Engineer: The target is a NUDIX hydrolase from Streptomyces.

Target sequence: MSAGKRSAGLLLFRTTGTGSERDVEVLIGHMGGPFWAGRESAAWSVPKGEYGPDEEPAAAARREFEEELGVPVPDGVWLPLGEARQRSGKTVTVWAVEAELDVASVVPGTFTMEWPRGSGVQQEFPEMDRFAWCTPEQAAERLIAGQRVFVQRLRAQVRGAAASPEA

Starting binder: SLEEEEERTAEQYFRNIRFLREDLRELRRLLRELRRAKGKGEDTEEIKEEIEMAIFKIKLVMALIRAILIQYFRIRRLRRFFRRQ

Modelled complex:
Amino acid sequence: MSAGKRSAGLLLFRTTGTGSERDVEVLIGHMGGPFWAGRESAAWSVPKGEYGPDEEPAAAARREFEEELGVPVPDGVWLPLGEARQRSGKTVTVWAVEAELDVASVVPGTFTMEWPRGSGVQQEFPEMDRFAWCTPEQAAERLIAGQRVFVQRLRAQVRGAAASPEA
Amino acid sequence: SLEEEEERTAEQYFRNIRFLREDLRELRRLLRELRRAKGKGEDTEEIKEEIEMAIFKIKLVMALIRAILIQYFRIRRLRRFFRRQ
């Protein structure tokens, strides 16, 4: 099996509730450009991007977050959420960081593509055109299927930590 | 000229018909992969998302072809009008 492309991403989260009701909200972005416009379900992604063999995945995750959101990664402990392989052959590695972020402060990065197809016209689009804090149920509906696993892994870690509280 | 505009519009039409054929071929490939995955009991969610995107791309190119045809026949009407002058 040939190596597919590799991406790395950062999933900001914040905790909600207490005790047995402890859960998370996660920050995800709606994919930009004409193929995603008007689509809500399975059209959102963890902020992430491709990296080459000479870049460490965590460094790529930080770089891509800062490029796509236009703000520095908040301070915090990075919780590994592991890898997921997409059907395309792409491997995505994600970390979670507990933080607050005001979505109004985001300055989205952009990309350029020929649009319409065959027109010769180059147009600029945001890589992600909206960001939102989502419950796990909202994230499951919005995220492309191959990324849903990261929210489930995060939720399990956060809820597992709450289940073993004593010092 | 109107003749040059008609030729350019026809070229756009032909080009986008090729794009439509490519997109239909991709949809047929994905539908075969979906049937194969269902027969094996494999997870089909990613394939279904790919199919939805393929259908959306087909809808977009069909809308563009429709617009090109409208423009093409407008040019032809104008050429008939000016020939009568």

Analyst: All structures and binding outcomes here come from computation rather than measurement.

Engineer: The first round makes F19K and R29K in the binder's first helix. What happens?

Analyst: Phe19 rests against the target's Arg117 and Gly118, while Arg29 sits near the like charge of target Arg87. The variant is expected to be a far weaker binder than the start, and no reliable bound arrangement emerges. Lys19 plausibly trades aromatic packing for repulsion from Arg117, though the two mutations cannot be separated.

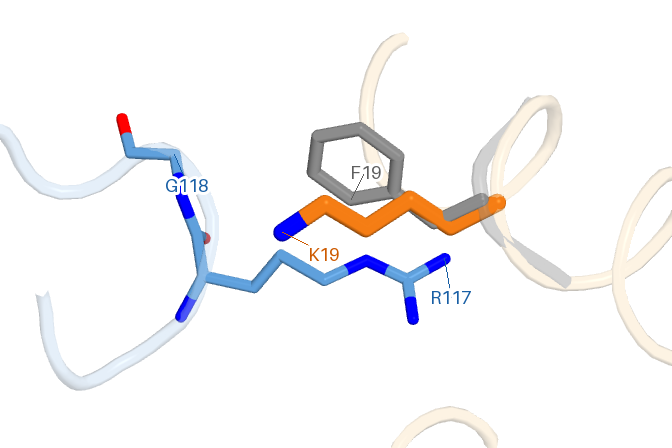
F19K overlaid on the earlier pose, with the old side chain gray, the new one orange, and target residues Arg117 and Gly118 blue. These views use one predicted model apiece and draw its polar contacts as dashes; a bond that most other predictions lack is treated as absent in the text.

Engineer: What about F19Y with M53Y?

Analyst: Besides Phe19, this changes Met53 on the binder's second helix, which lies against target Phe35, Trp36 and Arg39. The pair comes out far behind in the prediction, and its placement is uncertain. Tyrosine may be too bulky at 53, or its hydroxyl may be unwelcome at 19.

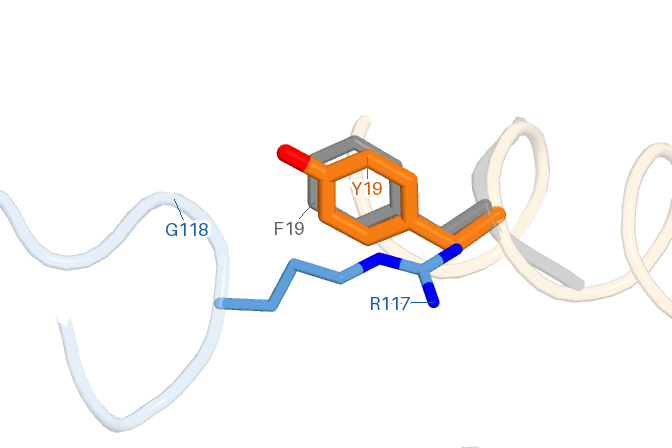
F19Y superimposed on the earlier pose, beside target Arg117 and Gly118.

Engineer: And I47Q alone?

Analyst: Ile47, on the second helix, packs against the target's Arg87. The mutation is expected to reduce affinity sharply, leaving no dependable model of the complex. Arginine has a hydrocarbon stem beneath its charged tip, and isoleucine probably supports it better than polar glutamine does.

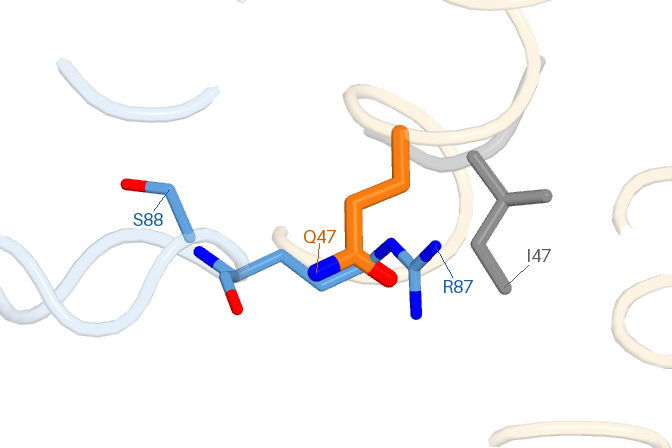
I47Q laid onto the earlier pose, near target Arg87 and Ser88.

Engineer: How does F19Y fare alongside E46K?

Analyst: Phe19 meets the target's Arg117 loop. Binder Glu46 leans on target Gln86 and Arg87 and hydrogen bonds to the latter's backbone. This variant falls far behind the start in the prediction, with no convincing bound position. Lysine would likely lose that bond and bring positive charge toward Arg87, but F19Y may share the blame.

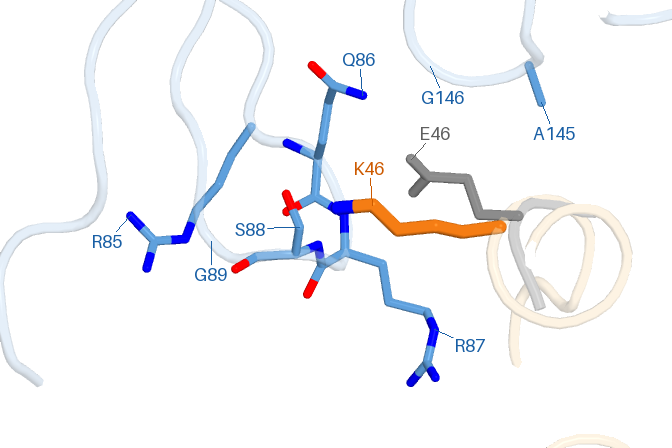
E46K on the earlier pose, with target residues including Gln86, Arg87 and Ala145.

Engineer: What do L64Y and R66K do?

Analyst: Both are on the second helix, where Leu64 only grazes target Pro116 and Arg66 has no lasting contact. Together they are expected to enhance affinity, and both enter the best design so far. Tyr64 now packs against Pro116, Lys66 remains unengaged, and binder Met53 loses contact with target Arg39. Aromatic rings pair well with proline, making tyrosine the likelier contributor, although it is not tested alone.

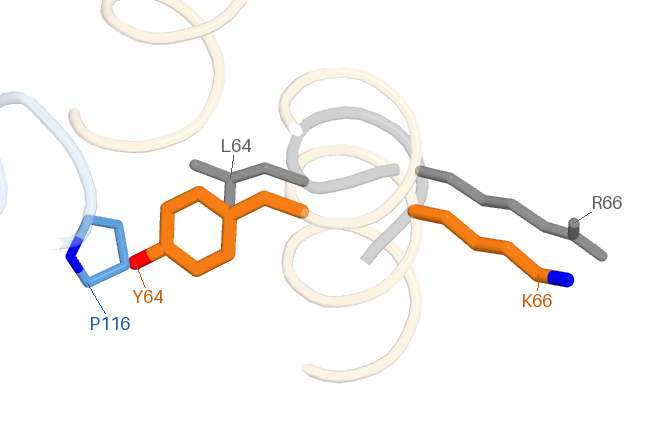
L64Y and R66K, shown with target Pro116.

Engineer: From that design, what about E46S with E49F?

Analyst: Glu46 holds the target's Arg87 backbone. Glu49, a turn along the helix, nestles against target Ala42, Ile144 and Ala145 and hydrogen bonds to the Ala145 backbone. The result is expected to be a much weaker binder, and it cannot be placed with confidence. Serine may be too short to keep one bond, and phenylalanine's side chain cannot form the other.

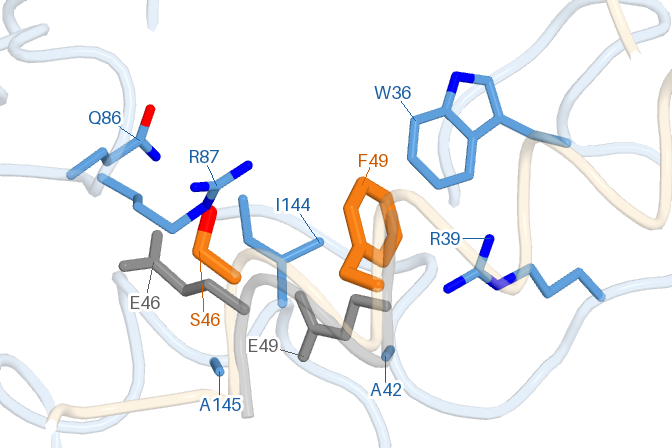
E46S and E49F overlaid on the earlier pose, with target residues including Ala42, Gln86, Arg87, Ile144 and Ala145.

Engineer: What does Q12I bring?

Analyst: Gln12, on the first helix, has no consistent partner on the target. Isoleucine comes out ahead in the prediction and is kept. It packs against target Gly118 and Ser119, while binder Asn16 gains a hydrogen bond to the target's Arg117 backbone. A nonpolar side chain may help this loop settle against the helix.

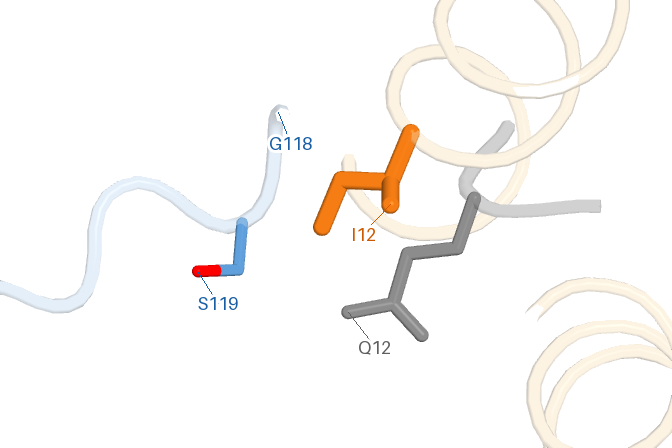
Q12I beside target Gly118 and Ser119.

Engineer: And F56T?

Analyst: Phe56, on the second helix, contacts the target's Phe35. The threonine variant is expected to be a stronger binder and becomes the best design so far. Thr56 still touches Phe35, and binder Lys57 gains a backbone hydrogen bond with target Arg117. Meanwhile, binder Ile12 loosens from target Ser119, and binder Glu45 and Glu49 lose their salt bridges to target Arg148. The smaller side chain perhaps lets the binder seat itself better overall.

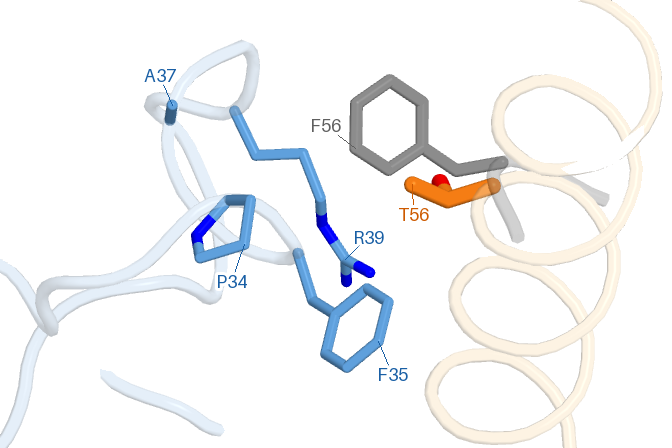
F56T with target Pro34, Phe35, Ala37 and Arg39.

Engineer: Suppose E49Y is combined with M53V?

Analyst: Glu49 still bonds to the target's Ala145 backbone, and Met53 covers target Phe35 and Trp36. The combination is expected to reduce affinity greatly, and it yields no trustworthy arrangement. Tyrosine may fit poorly in glutamate's place, or short, branched valine may fail to reach the aromatic rings.

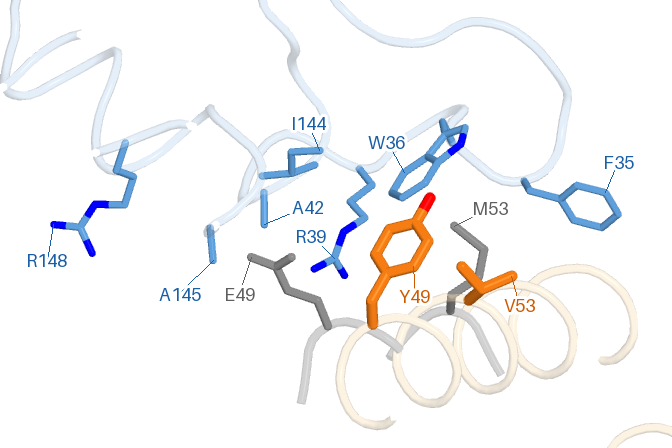
E49Y and M53V among target residues including Phe35, Trp36, Ile144 and Ala145.

Engineer: What follows from E50K?

Analyst: Glu50, on the second helix, forms a salt bridge with target Arg87. Lysine comes out far behind in the prediction, with no clear binding mode. Reversing the charge presumably turns attraction into repulsion.

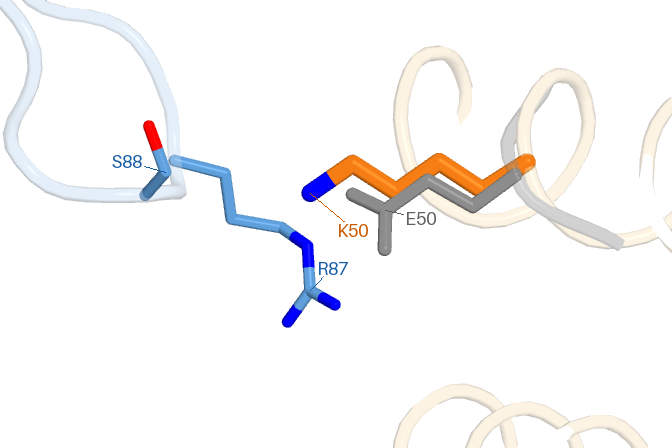
E50K superimposed on the earlier pose, near target Arg87 and Ser88.

Engineer: How about E33L with Y64I?

Analyst: Glu33, on the first helix, also pairs with the target's Arg87, while Tyr64 lies on target Pro116. This variant is expected to be a weaker binder and is set aside. Leu33 merely brushes Arg87, Ile64 keeps contact with Pro116, and the backbone hydrogen bond between binder Lys57 and target Arg117 disappears. The missing salt bridge is a plausible cause, but losing the ring could matter too.

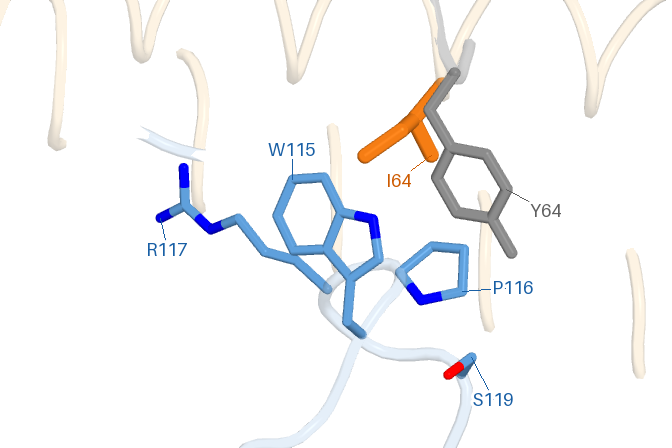
Y64I with target Trp115, Pro116, Arg117 and Ser119.

Engineer: And E52L plus Q71R?

Analyst: On the second helix, Glu52 makes a salt bridge with target Arg39, and Gln71 has no regular contact. The pair comes out about level in the prediction and is not adopted. Leu52 hardly reaches Arg39, and Arg71 finds no steady partner. That salt bridge seems to contribute little, perhaps because water competes for both charges.

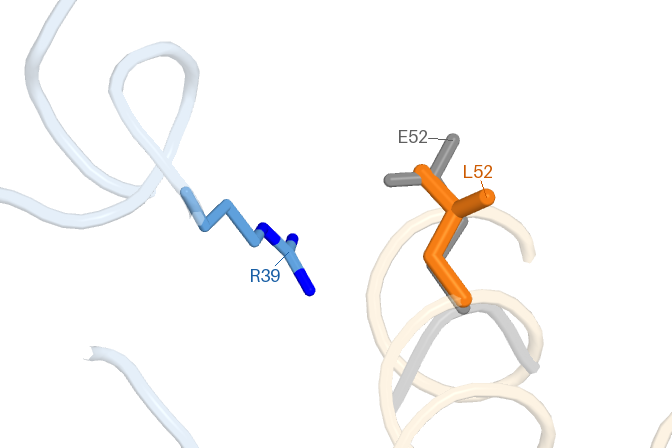
E52L beside target Arg39.

Engineer: What happens with I12T and E50Q?

Analyst: Ile12 by now only skims target Gly118 and Ser119, while Glu50 pairs with target Arg87. These mutations are expected to reduce affinity steeply. Thr12 keeps a faint touch on Gly118, and Gln50 has no stable contact. Binder Lys57 loses its bond with target Arg117, and binder Arg29 is no longer near Arg87. Taken with E50K, this suggests position 50 needs negative charge, though I12T may add to the loss.

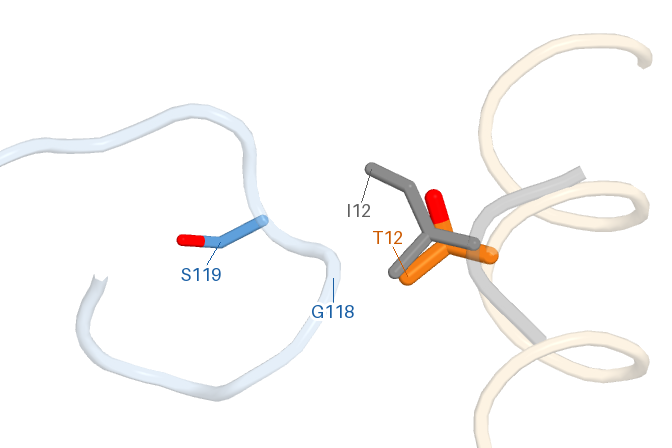
I12T near target Gly118 and Ser119.

Engineer: What does L30S do?

Analyst: Leu30, on the first helix, has only a glancing contact with target Arg87. Affinity is expected to stay about the same, so leucine remains. Ser30 makes no persistent contact, and binder Arg29 again ceases to sit near Arg87. Position 30 appears peripheral.

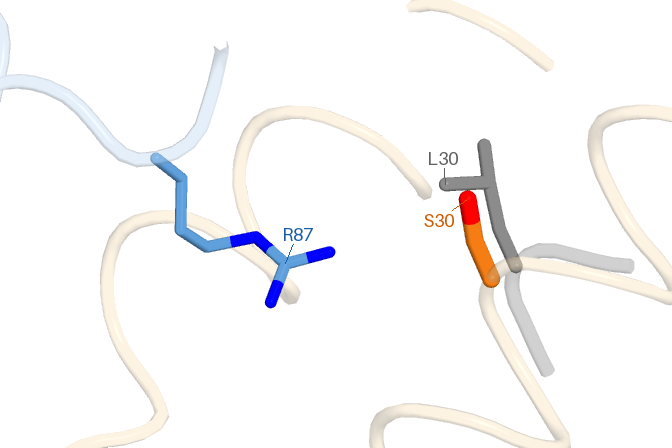
L30S with target Arg87.

Engineer: And a round with E45K and L60Y?

Analyst: Both are on the second helix. Glu45 lightly touches target Ala145 and Arg148, and Leu60 packs against target Phe35 and Trp115. The variant comes out far behind the best design so far in the prediction. Yet Lys45 keeps those light touches, and Tyr60 retains both partners while adding packing and a hydrogen bond to the backbone of target Pro34. Binder Glu49 even regains its salt bridge with Arg148. The contacts do not explain the result, though charge repulsion at 45 or crowding at 60 is possible.

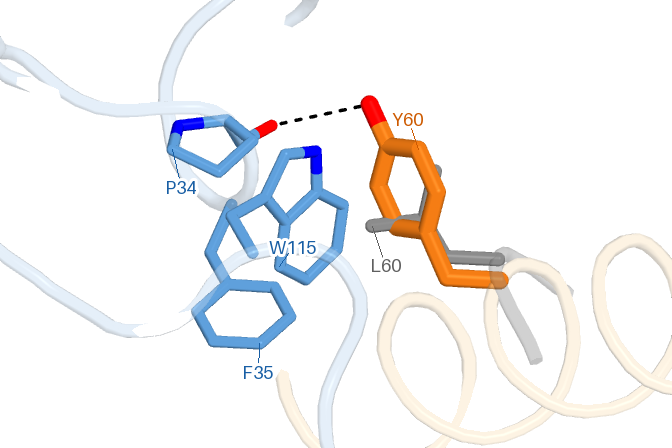
L60Y with target Pro34, Phe35 and Trp115.

Engineer: Which design is best overall?

Analyst: The one carrying Q12I, F56T, L64Y and R66K. It has a confidently modelled interface and is expected to be a far stronger binder than the start.

Final sequence: SLEEEEERTAEIYFRNIRFLREDLRELRRLLRELRRAKGKGEDTEEIKEEIEMAITKIKLVMAYIKAILIQYFRIRRLRRFFRRQ

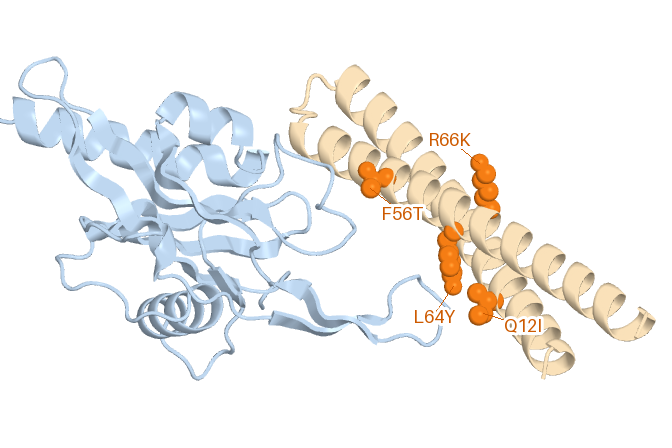
The final complex, with the target pale blue, the binder pale orange, and side chains that differ from the start as orange spheres.

Engineer: What does this target want from a binder?

Analyst: Around the target's Arg87, the predictions favor negative charge backed by nonpolar packing. Single mutations support keeping binder Glu50 and Ile47, and paired ones point to Glu33 and Glu46. Binder Glu49, bonded to the target's Ala145 backbone, also looks worth keeping, though it only changes alongside other residues.

At the target's Phe35 and Trp36, they favor small threonine over phenylalanine at binder position 56, flanked by nonpolar Met53 and Leu60. Along the target loop from Trp115 to Ser119, they favor hydrophobic Ile12 on the binder and, less certainly, aromatic Phe19 and Tyr64.

The predictions argue against adding positive charge near Arg87 or putting polar glutamine at 47. Every variant with an aromatic at 49, 53 or 60 also falls far behind, always with a second mutation. Extra contacts alone do not ensure higher predicted affinity.